Mutants of an antibody Fv against a Bacillus HTH arsR-type domain-containing protein

Target, an HTH arsR-type domain-containing protein from Bacillus: MTMYKSEMKKSVITEEDVDMLKIMAHPIRLQIINELIQYKKCNVTQLMELLKIPQSIVSQHLSKMRGKVLKAERKGLEMYNYITNLKASQIVGILGL

Starting Fv (each chain numbered sequentially; H: and L: mark heavy and light residues, and target residues have no prefix): VH: QVQLVQSGAEVKKPGSSVKVSCKASGGTLKRSSVNWVRQAPGQGLEWMGGIIPVLDTTNYAQKFQGRVTITADKSTSTAYMELSSLRSEDTAVYYCARVRYFPGTLAYAMDVWGQGTTVTVSS VL: QSVLTQPPSASGTPGQRVTISCSGSSSNIGSESVNWYQQLPGTAPKLLIYDNNKRPSGVPDRFSGSKSGTSASLAISGLQSEDEADYYCAAEDSSSDATVFGGGIKLTVL

This is the structural model for those sequences.
Amino acid sequence: MTMYKSEMKKSVITEEDVDMLKIMAHPIRLQIINELIQYKKCNVTQLMELLKIPQSIVSQHLSKMRGKVLKAERKGLEMYNYITNLKASQIVGILGL
Amino acid sequence: QVQLVQSGAEVKKPGSSVKVSCKASGGTLKRSSVNWVRQAPGQGLEWMGGIIPVLDTTNYAQKFQGRVTITADKSTSTAYMELSSLRSEDTAVYYCARVRYFPGTLAYAMDVWGQGTTVTVSS
Amino acid sequence: QSVLTQPPSASGTPGQRVTISCSGSSSNIGSESVNWYQQLPGTAPKLLIYDNNKRPSGVPDRFSGSKSGTSASLAISGLQSEDEADYYCAAEDSSSDATVFGGGIKLTVL
């Protein structure tokens, strides 16, 4: 078996990009990303109202995306979420959401 | 194309309030935010605050906290800025501007501006 | 006192290239996109550059923007008399949760 296969694989595709795609591949997560991009940042209550999805479900999806495509920041007593991954924004733009 | 049309010029006495309107025509403000920016004579631009109408979320510059109230009426696509306890240094042109998100980026900018409303505060 | 620092004025002659600077901090230009606004005499501001270096439709390609560290620049090549205006840089500032502007720079075309 030749060695060229492993070297080419490493230089083309990153695990981080694959993880980002896996995390984004969910209807609720794509909707959350779209709203976060549209309004720059939202807390859980705002996302619940925009999407008409229960708070617990929104929180679960935010938790899965944190550190991958979004971050949270504290503003007073509220936690605001915002998209940090430019590739995620570009993918949503291609999807025409 | 969306245009922002503001209410007319106002002359006010110190201690009174002014409320400036900003109506979108040729579009809606539903998924936009609206900022208010003022410019005193011979001076630069000063951000006062903004509103995201669908979220009914406001954010005010610290300098104006307690004196400024920004509201929106989604049914008429109109934003309002009210400034109270007016002083002579509040004499300025007041602009509204739509903030747009640019797809495929993480960028937001004031891409459409109203014509401005001159507010003169004099005794 | 503006949060972002710009020189108060600049000048150039027709056909010249001029560069307009804007200096900020890590809480604004260093971490956020920079926008540029042009204000012709007696008119409302107009968006000239967004996202550091992108031009909206209708803005000529002789206007270009760049950003390095906590500083941003607007370059105008092939300077024309109608470019005589005030130019403002702007960014979000995470420390104050506000939009901040430069003081504006008056460009005179001689």

All structures and effects on binding are computed estimates, and none has been tested experimentally.

(1) If the binder is given H:L106I, it is predicted to bind the target worse. In CDR-H3, H:L106 rests against target I83 and L86, whereas isoleucine reaches only L86. The hydrogen bonds to target S89 from H:Y101 and the backbone of H:T105 also disappear. The side chains are equal in size, so branching closer to the backbone probably spoils the fit. The starting Fv remains the working design.

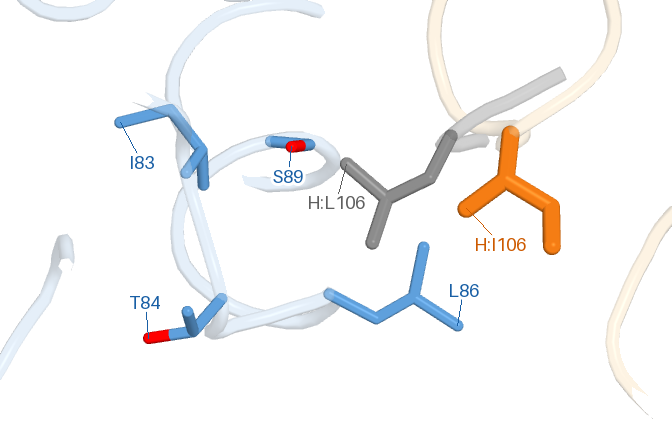
H:L106I, with the old side chain in gray, the new one in orange, and target I83, T84, L86 and S89 in blue. In every panel, a dashed line is a polar contact in that particular model; some don't hold up in repeat predictions, and the text doesn't count them.

(2) The H:G104H variant is expected to lose much of its affinity for the target. This CDR-H3 glycine only grazes target L86, S89 and Q90, and histidine likewise just brushes L86 and Q90. The contacts do not explain so large a loss, although a polar ring may give up water here without finding a partner. Glycine is retained.

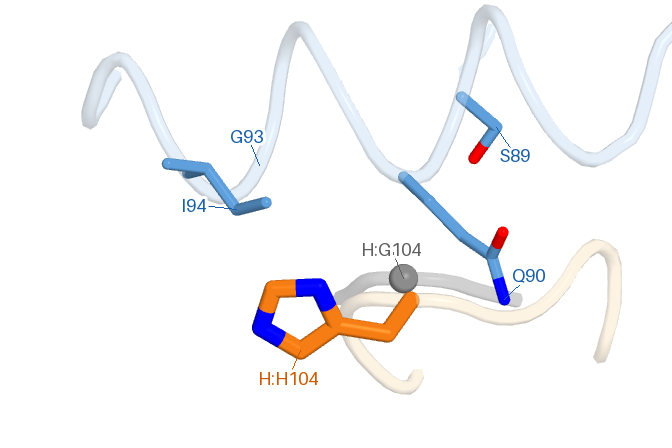
H:G104H beside target S89, Q90, G93 and I94.

(3) In mutant H:Y101H, predicted binding is enhanced. The CDR-H3 tyrosine lies against target I37 and hydrogen-bonds to S89, while histidine keeps only the I37 contact. That bond is evidently dispensable, and the smaller polar ring may sit more comfortably, though no new contact accounts for the gain. H:Y101H enters the working design.

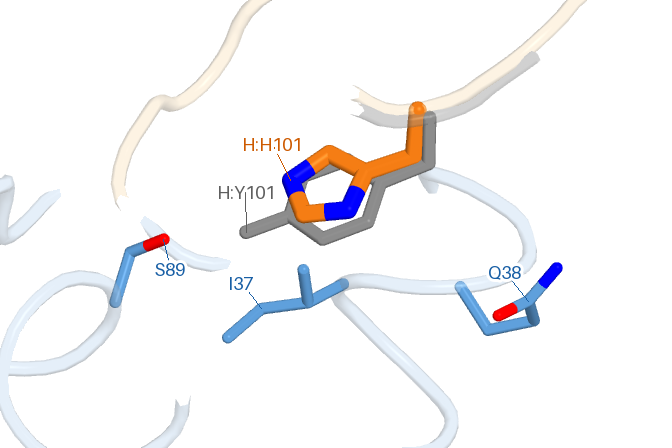
H:Y101H with target I37, Q38 and S89.

(4) Given H:H101P, the binder is predicted to bind about as well as the working design. Proline keeps the contact with target I37 and adds Q38, and H:V54 in CDR-H2 comes to rest on target L50. The extra packing may offset the loss of histidine or the constraint that proline places on the loop. Histidine stays.

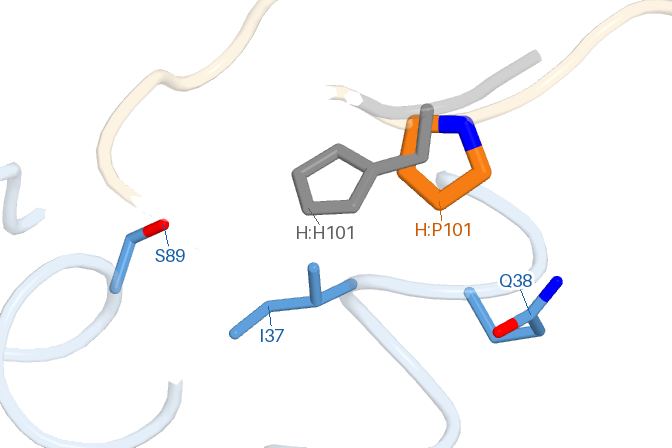
H:H101P with target I37, Q38 and S89.

(5) The variant combining H:F102I and L:S96T is expected to gain affinity. Neither side chain at H:102 in CDR-H3 makes lasting contact with the target. In CDR-L3, threonine just reaches target K75, where serine has no stable contact. Elsewhere, H:R31 gains a hydrogen bond to the backbone of target L97, the H:G104 backbone gains one to Q90, and L:E92 forms a salt bridge with K40. Hydrogen bonds from the H:R31 backbone to Q38 and from H:T57 to Q46 are lost. The benefit may come from a resettling of the loops and cannot be assigned to either mutation alone. Both are carried forward.

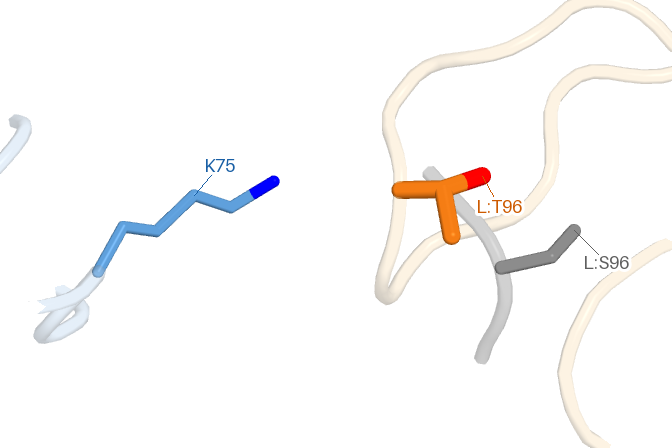
L:S96T beside target K75.

(6) In mutant H:R31L, computed binding is diminished. The CDR-H1 arginine lies along target Q38 and hydrogen-bonds to the backbone of target L97. Leucine has no side-chain donor and makes only a backbone hydrogen bond to Q38. H:K30 gains a backbone hydrogen bond to target Y39, while L:S95 loses its own to K75. The site appears to suit a long polar side chain, and arginine is kept.

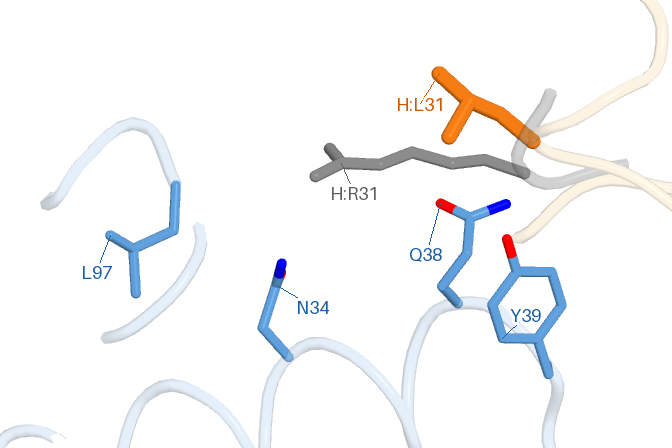
H:R31L among target N34, Q38, Y39 and L97.

(7) If the binder is given H:Y108N, it is predicted to bind far worse. This CDR-H3 tyrosine fits against target I37 and K40 and hydrogen-bonds to the I37 backbone, whereas asparagine only skims I37, Q38 and K40. The bonds from H:R31 to target L97 and from H:G104 to Q90 also go, and new contacts by H:R31, H:V54 and H:H101 do not compensate. Asparagine probably lacks both the reach and the broad face needed here. The mutation is set aside.

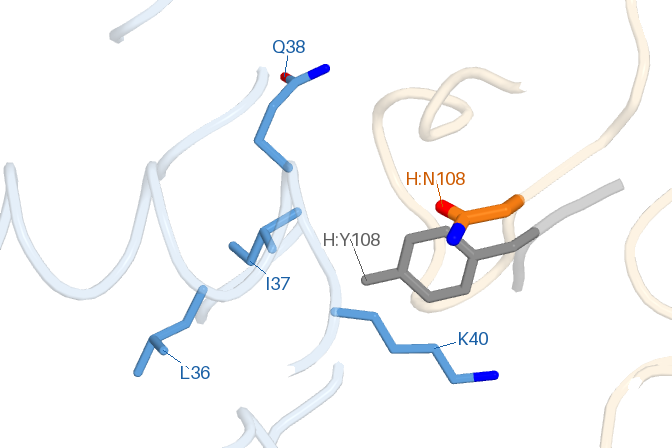
H:Y108N with target L36, I37, Q38 and K40.

(8) The H:H101L variant is expected to suffer a large loss of affinity. Leucine meets target I37 as histidine does, and H:L106 gains contact with S89. However, the hydrogen bonds from H:R31 to target L97 and from L:S95 to K75 are lost. The local contacts do not explain the size of the drop; a branched aliphatic side chain may shift the way the Fv sits. The working design keeps histidine.

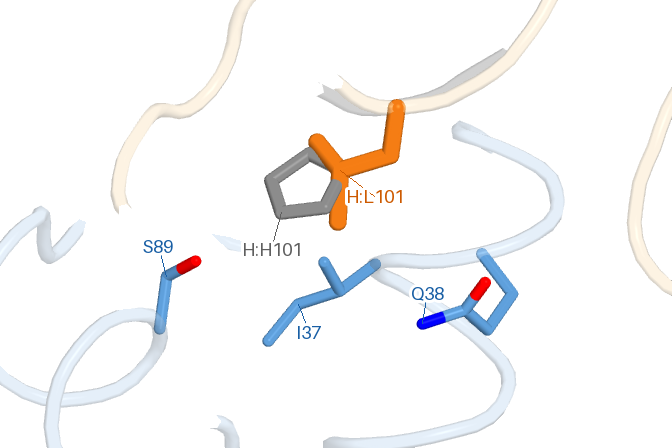
H:H101L with target I37, Q38 and S89.

(9) In mutant H:Y108D, predicted binding is greatly diminished. Aspartate gives up the tyrosine's packing and its hydrogen bond to target I37, and makes only glancing contact with K40, without a salt bridge. H:V54 and H:H101 gain packing, but H:R31 and H:G104 lose their bonds to target L97 and Q90, and H:L106 leaves T84. As with asparagine, the side chain seems too short, and a charge opposite to that of the lysine does not replace the ring. Tyrosine stays.

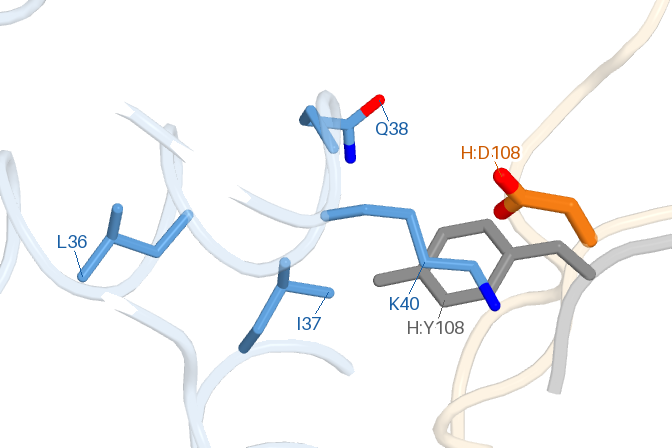
H:Y108D with target L36, I37, Q38 and K40.

(10) Given H:G104F, the binder is predicted to bind the target better. The glycine's backbone hydrogen bond to target Q90 gives way to a phenyl ring lying across Q90, G93 and I94. Because G93 has no side chain, it plausibly leaves a shallow hollow on the helix that a nonpolar ring can cover. The contrast with histidine in mutant 2 suggests that hydrophobicity matters more than bulk alone, although the backgrounds differ. H:G104F joins the working design.

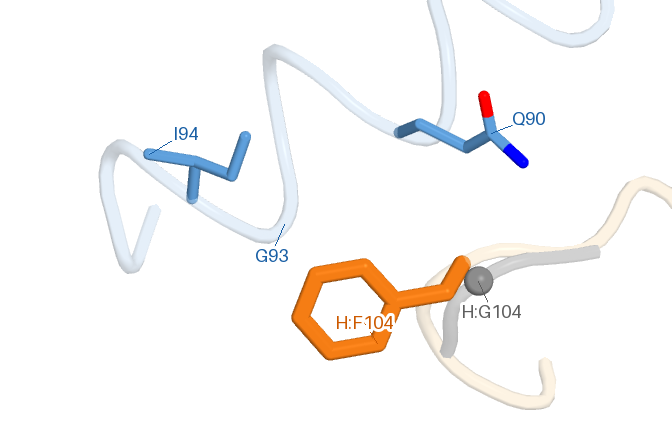
H:G104F beside target Q90, G93 and I94.

(11) The L:D97L variant is expected to lose affinity. This CDR-L3 aspartate forms salt bridges with target K41 and K75, although it also lies near the acidic E73. Leucine presses against both lysines but cannot pair with their charges. Losing the salt bridges probably costs more than is recovered through packing and relief of the repulsion. Aspartate is retained.

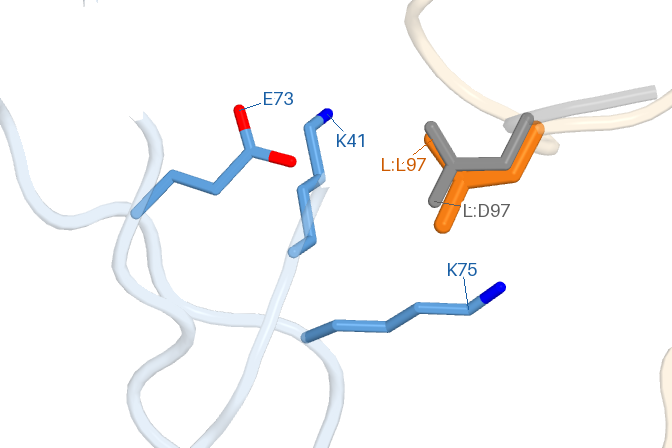
L:D97L among target K41, E73 and K75.

(12) In mutant L:S94G, modeled binding is roughly preserved. The CDR-L3 serine makes a backbone hydrogen bond to target K75, whereas glycine only brushes K41. That bond appears to contribute little, perhaps because L:S95 and L:D97 also engage K75. The mutation is not carried forward.

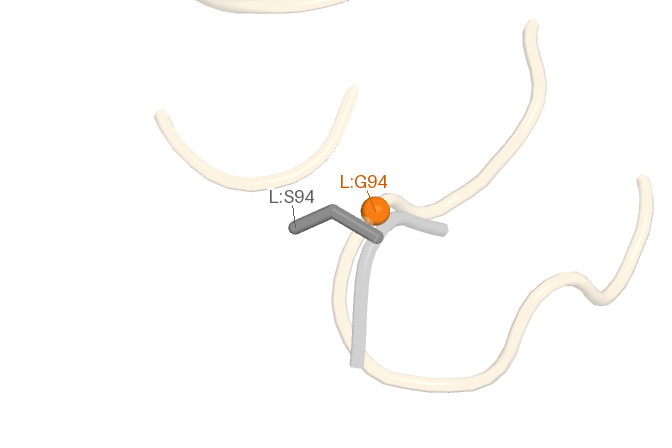
L:S94G, with no target residue near enough to be drawn.

(13) If the binder is given H:L106G, it is predicted to bind much worse. Leucine covers target I83, T84 and L86, while glycine scarcely reaches L86. Nearby, H:F104 loses contact with target Q90 and H:T105 loses its backbone hydrogen bond to S89. L:D97 is no longer close to E73, but any relief is insufficient. Together with mutant 1, this suggests that leucine both fills a hydrophobic patch and positions the surrounding loop. Leucine stays.

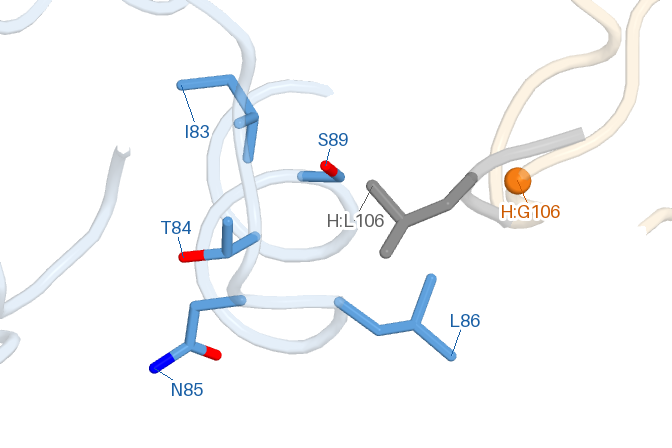
H:L106G with target I83, T84, N85, L86 and S89.

(14) The variant combining H:V54W and L:D97N is expected to keep about the affinity of the working design. Tryptophan rests on target Y39 as valine does, while asparagine gives up the salt bridges to K41 and K75 and only grazes K75. H:R31 gains contact with Y39, and H:L106 loses I83. Tryptophan may offset a cost of removing the charge, or both mutations may be nearly neutral; neither is examined alone. The pair is not adopted.

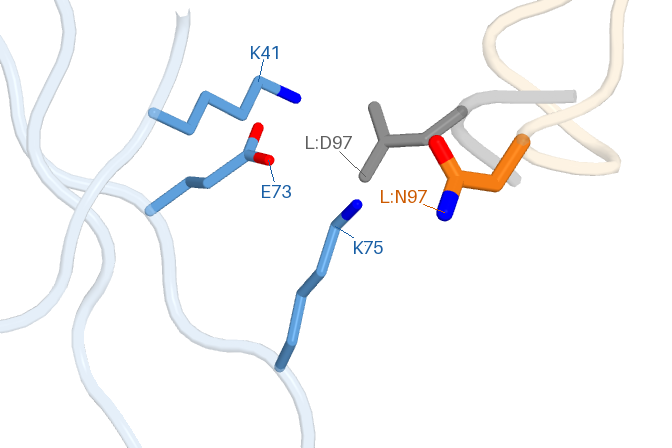
L:D97N among target K41, E73 and K75.

(15) In mutant H:H101P, now made on the background containing H:F102I, H:G104F and L:S96T, predicted binding is diminished. Proline again adds target Q38 to the I37 contact, H:V54 again meets target L50, and H:R31 gains a backbone hydrogen bond to Q38. These gains do not explain the decline. Since the same mutation is about neutral in mutant 4, the altered CDR-H3 may be less tolerant of proline's fixed geometry. Histidine is kept.

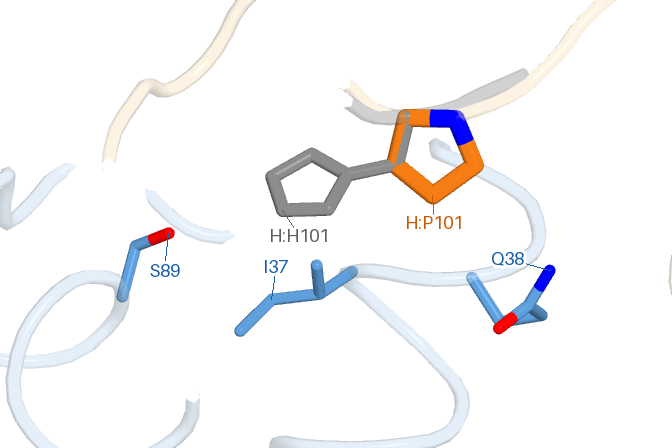
H:H101P with target I37, Q38 and S89.

The best design carries H:Y101H, H:F102I, H:G104F and L:S96T, and is predicted to bind far better than the starting Fv. Its sequence is: VH: QVQLVQSGAEVKKPGSSVKVSCKASGGTLKRSSVNWVRQAPGQGLEWMGGIIPVLDTTNYAQKFQGRVTITADKSTSTAYMELSSLRSEDTAVYYCARVRHIPFTLAYAMDVWGQGTTVTVSS VL: QSVLTQPPSASGTPGQRVTISCSGSSSNIGSESVNWYQQLPGTAPKLLIYDNNKRPSGVPDRFSGSKSGTSASLAISGLQSEDEADYYCAAEDSSTDATVFGGGIKLTVL

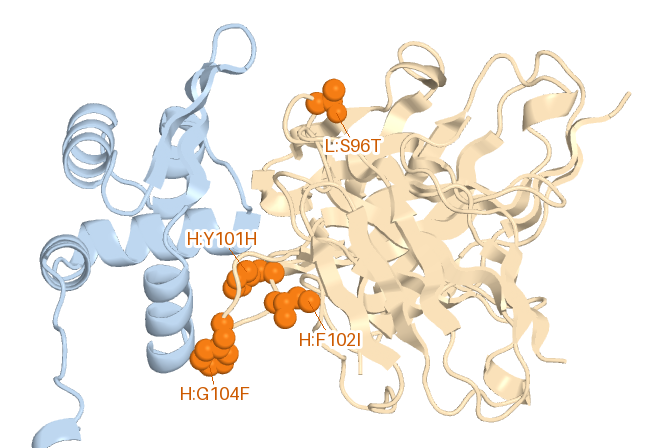
The final complex, with the target in pale blue, the binder in pale orange, and the side chains that differ from the start as orange spheres.

The predictions favor an interface carried by CDR-H3. They call for tyrosine at H:108 to span target I37 and K40 and bond to the I37 backbone, leucine at H:106 to cover I83, T84 and L86, and phenylalanine at H:104 to lie over Q90, G93 and I94. Histidine is preferred at H:101, beside I37. Around this core, they favor a long hydrogen-bond donor such as arginine at H:31, and aspartate over leucine at L:97, facing target K41 and K75. H:I102 and L:T96 are supported only as a pair. The modeled interface also includes hydrophobic CDR-H2 residues on target Y39 and salt bridges from L:E32 and L:E92 to K40, whose individual contributions are untested.

The predictions weigh most heavily against short polar residues at H:108, glycine at H:106, histidine at H:104 and leucine at H:101. Isoleucine at H:106, leucine at H:31 or L:97, and proline at H:101 in the final background are also disfavored.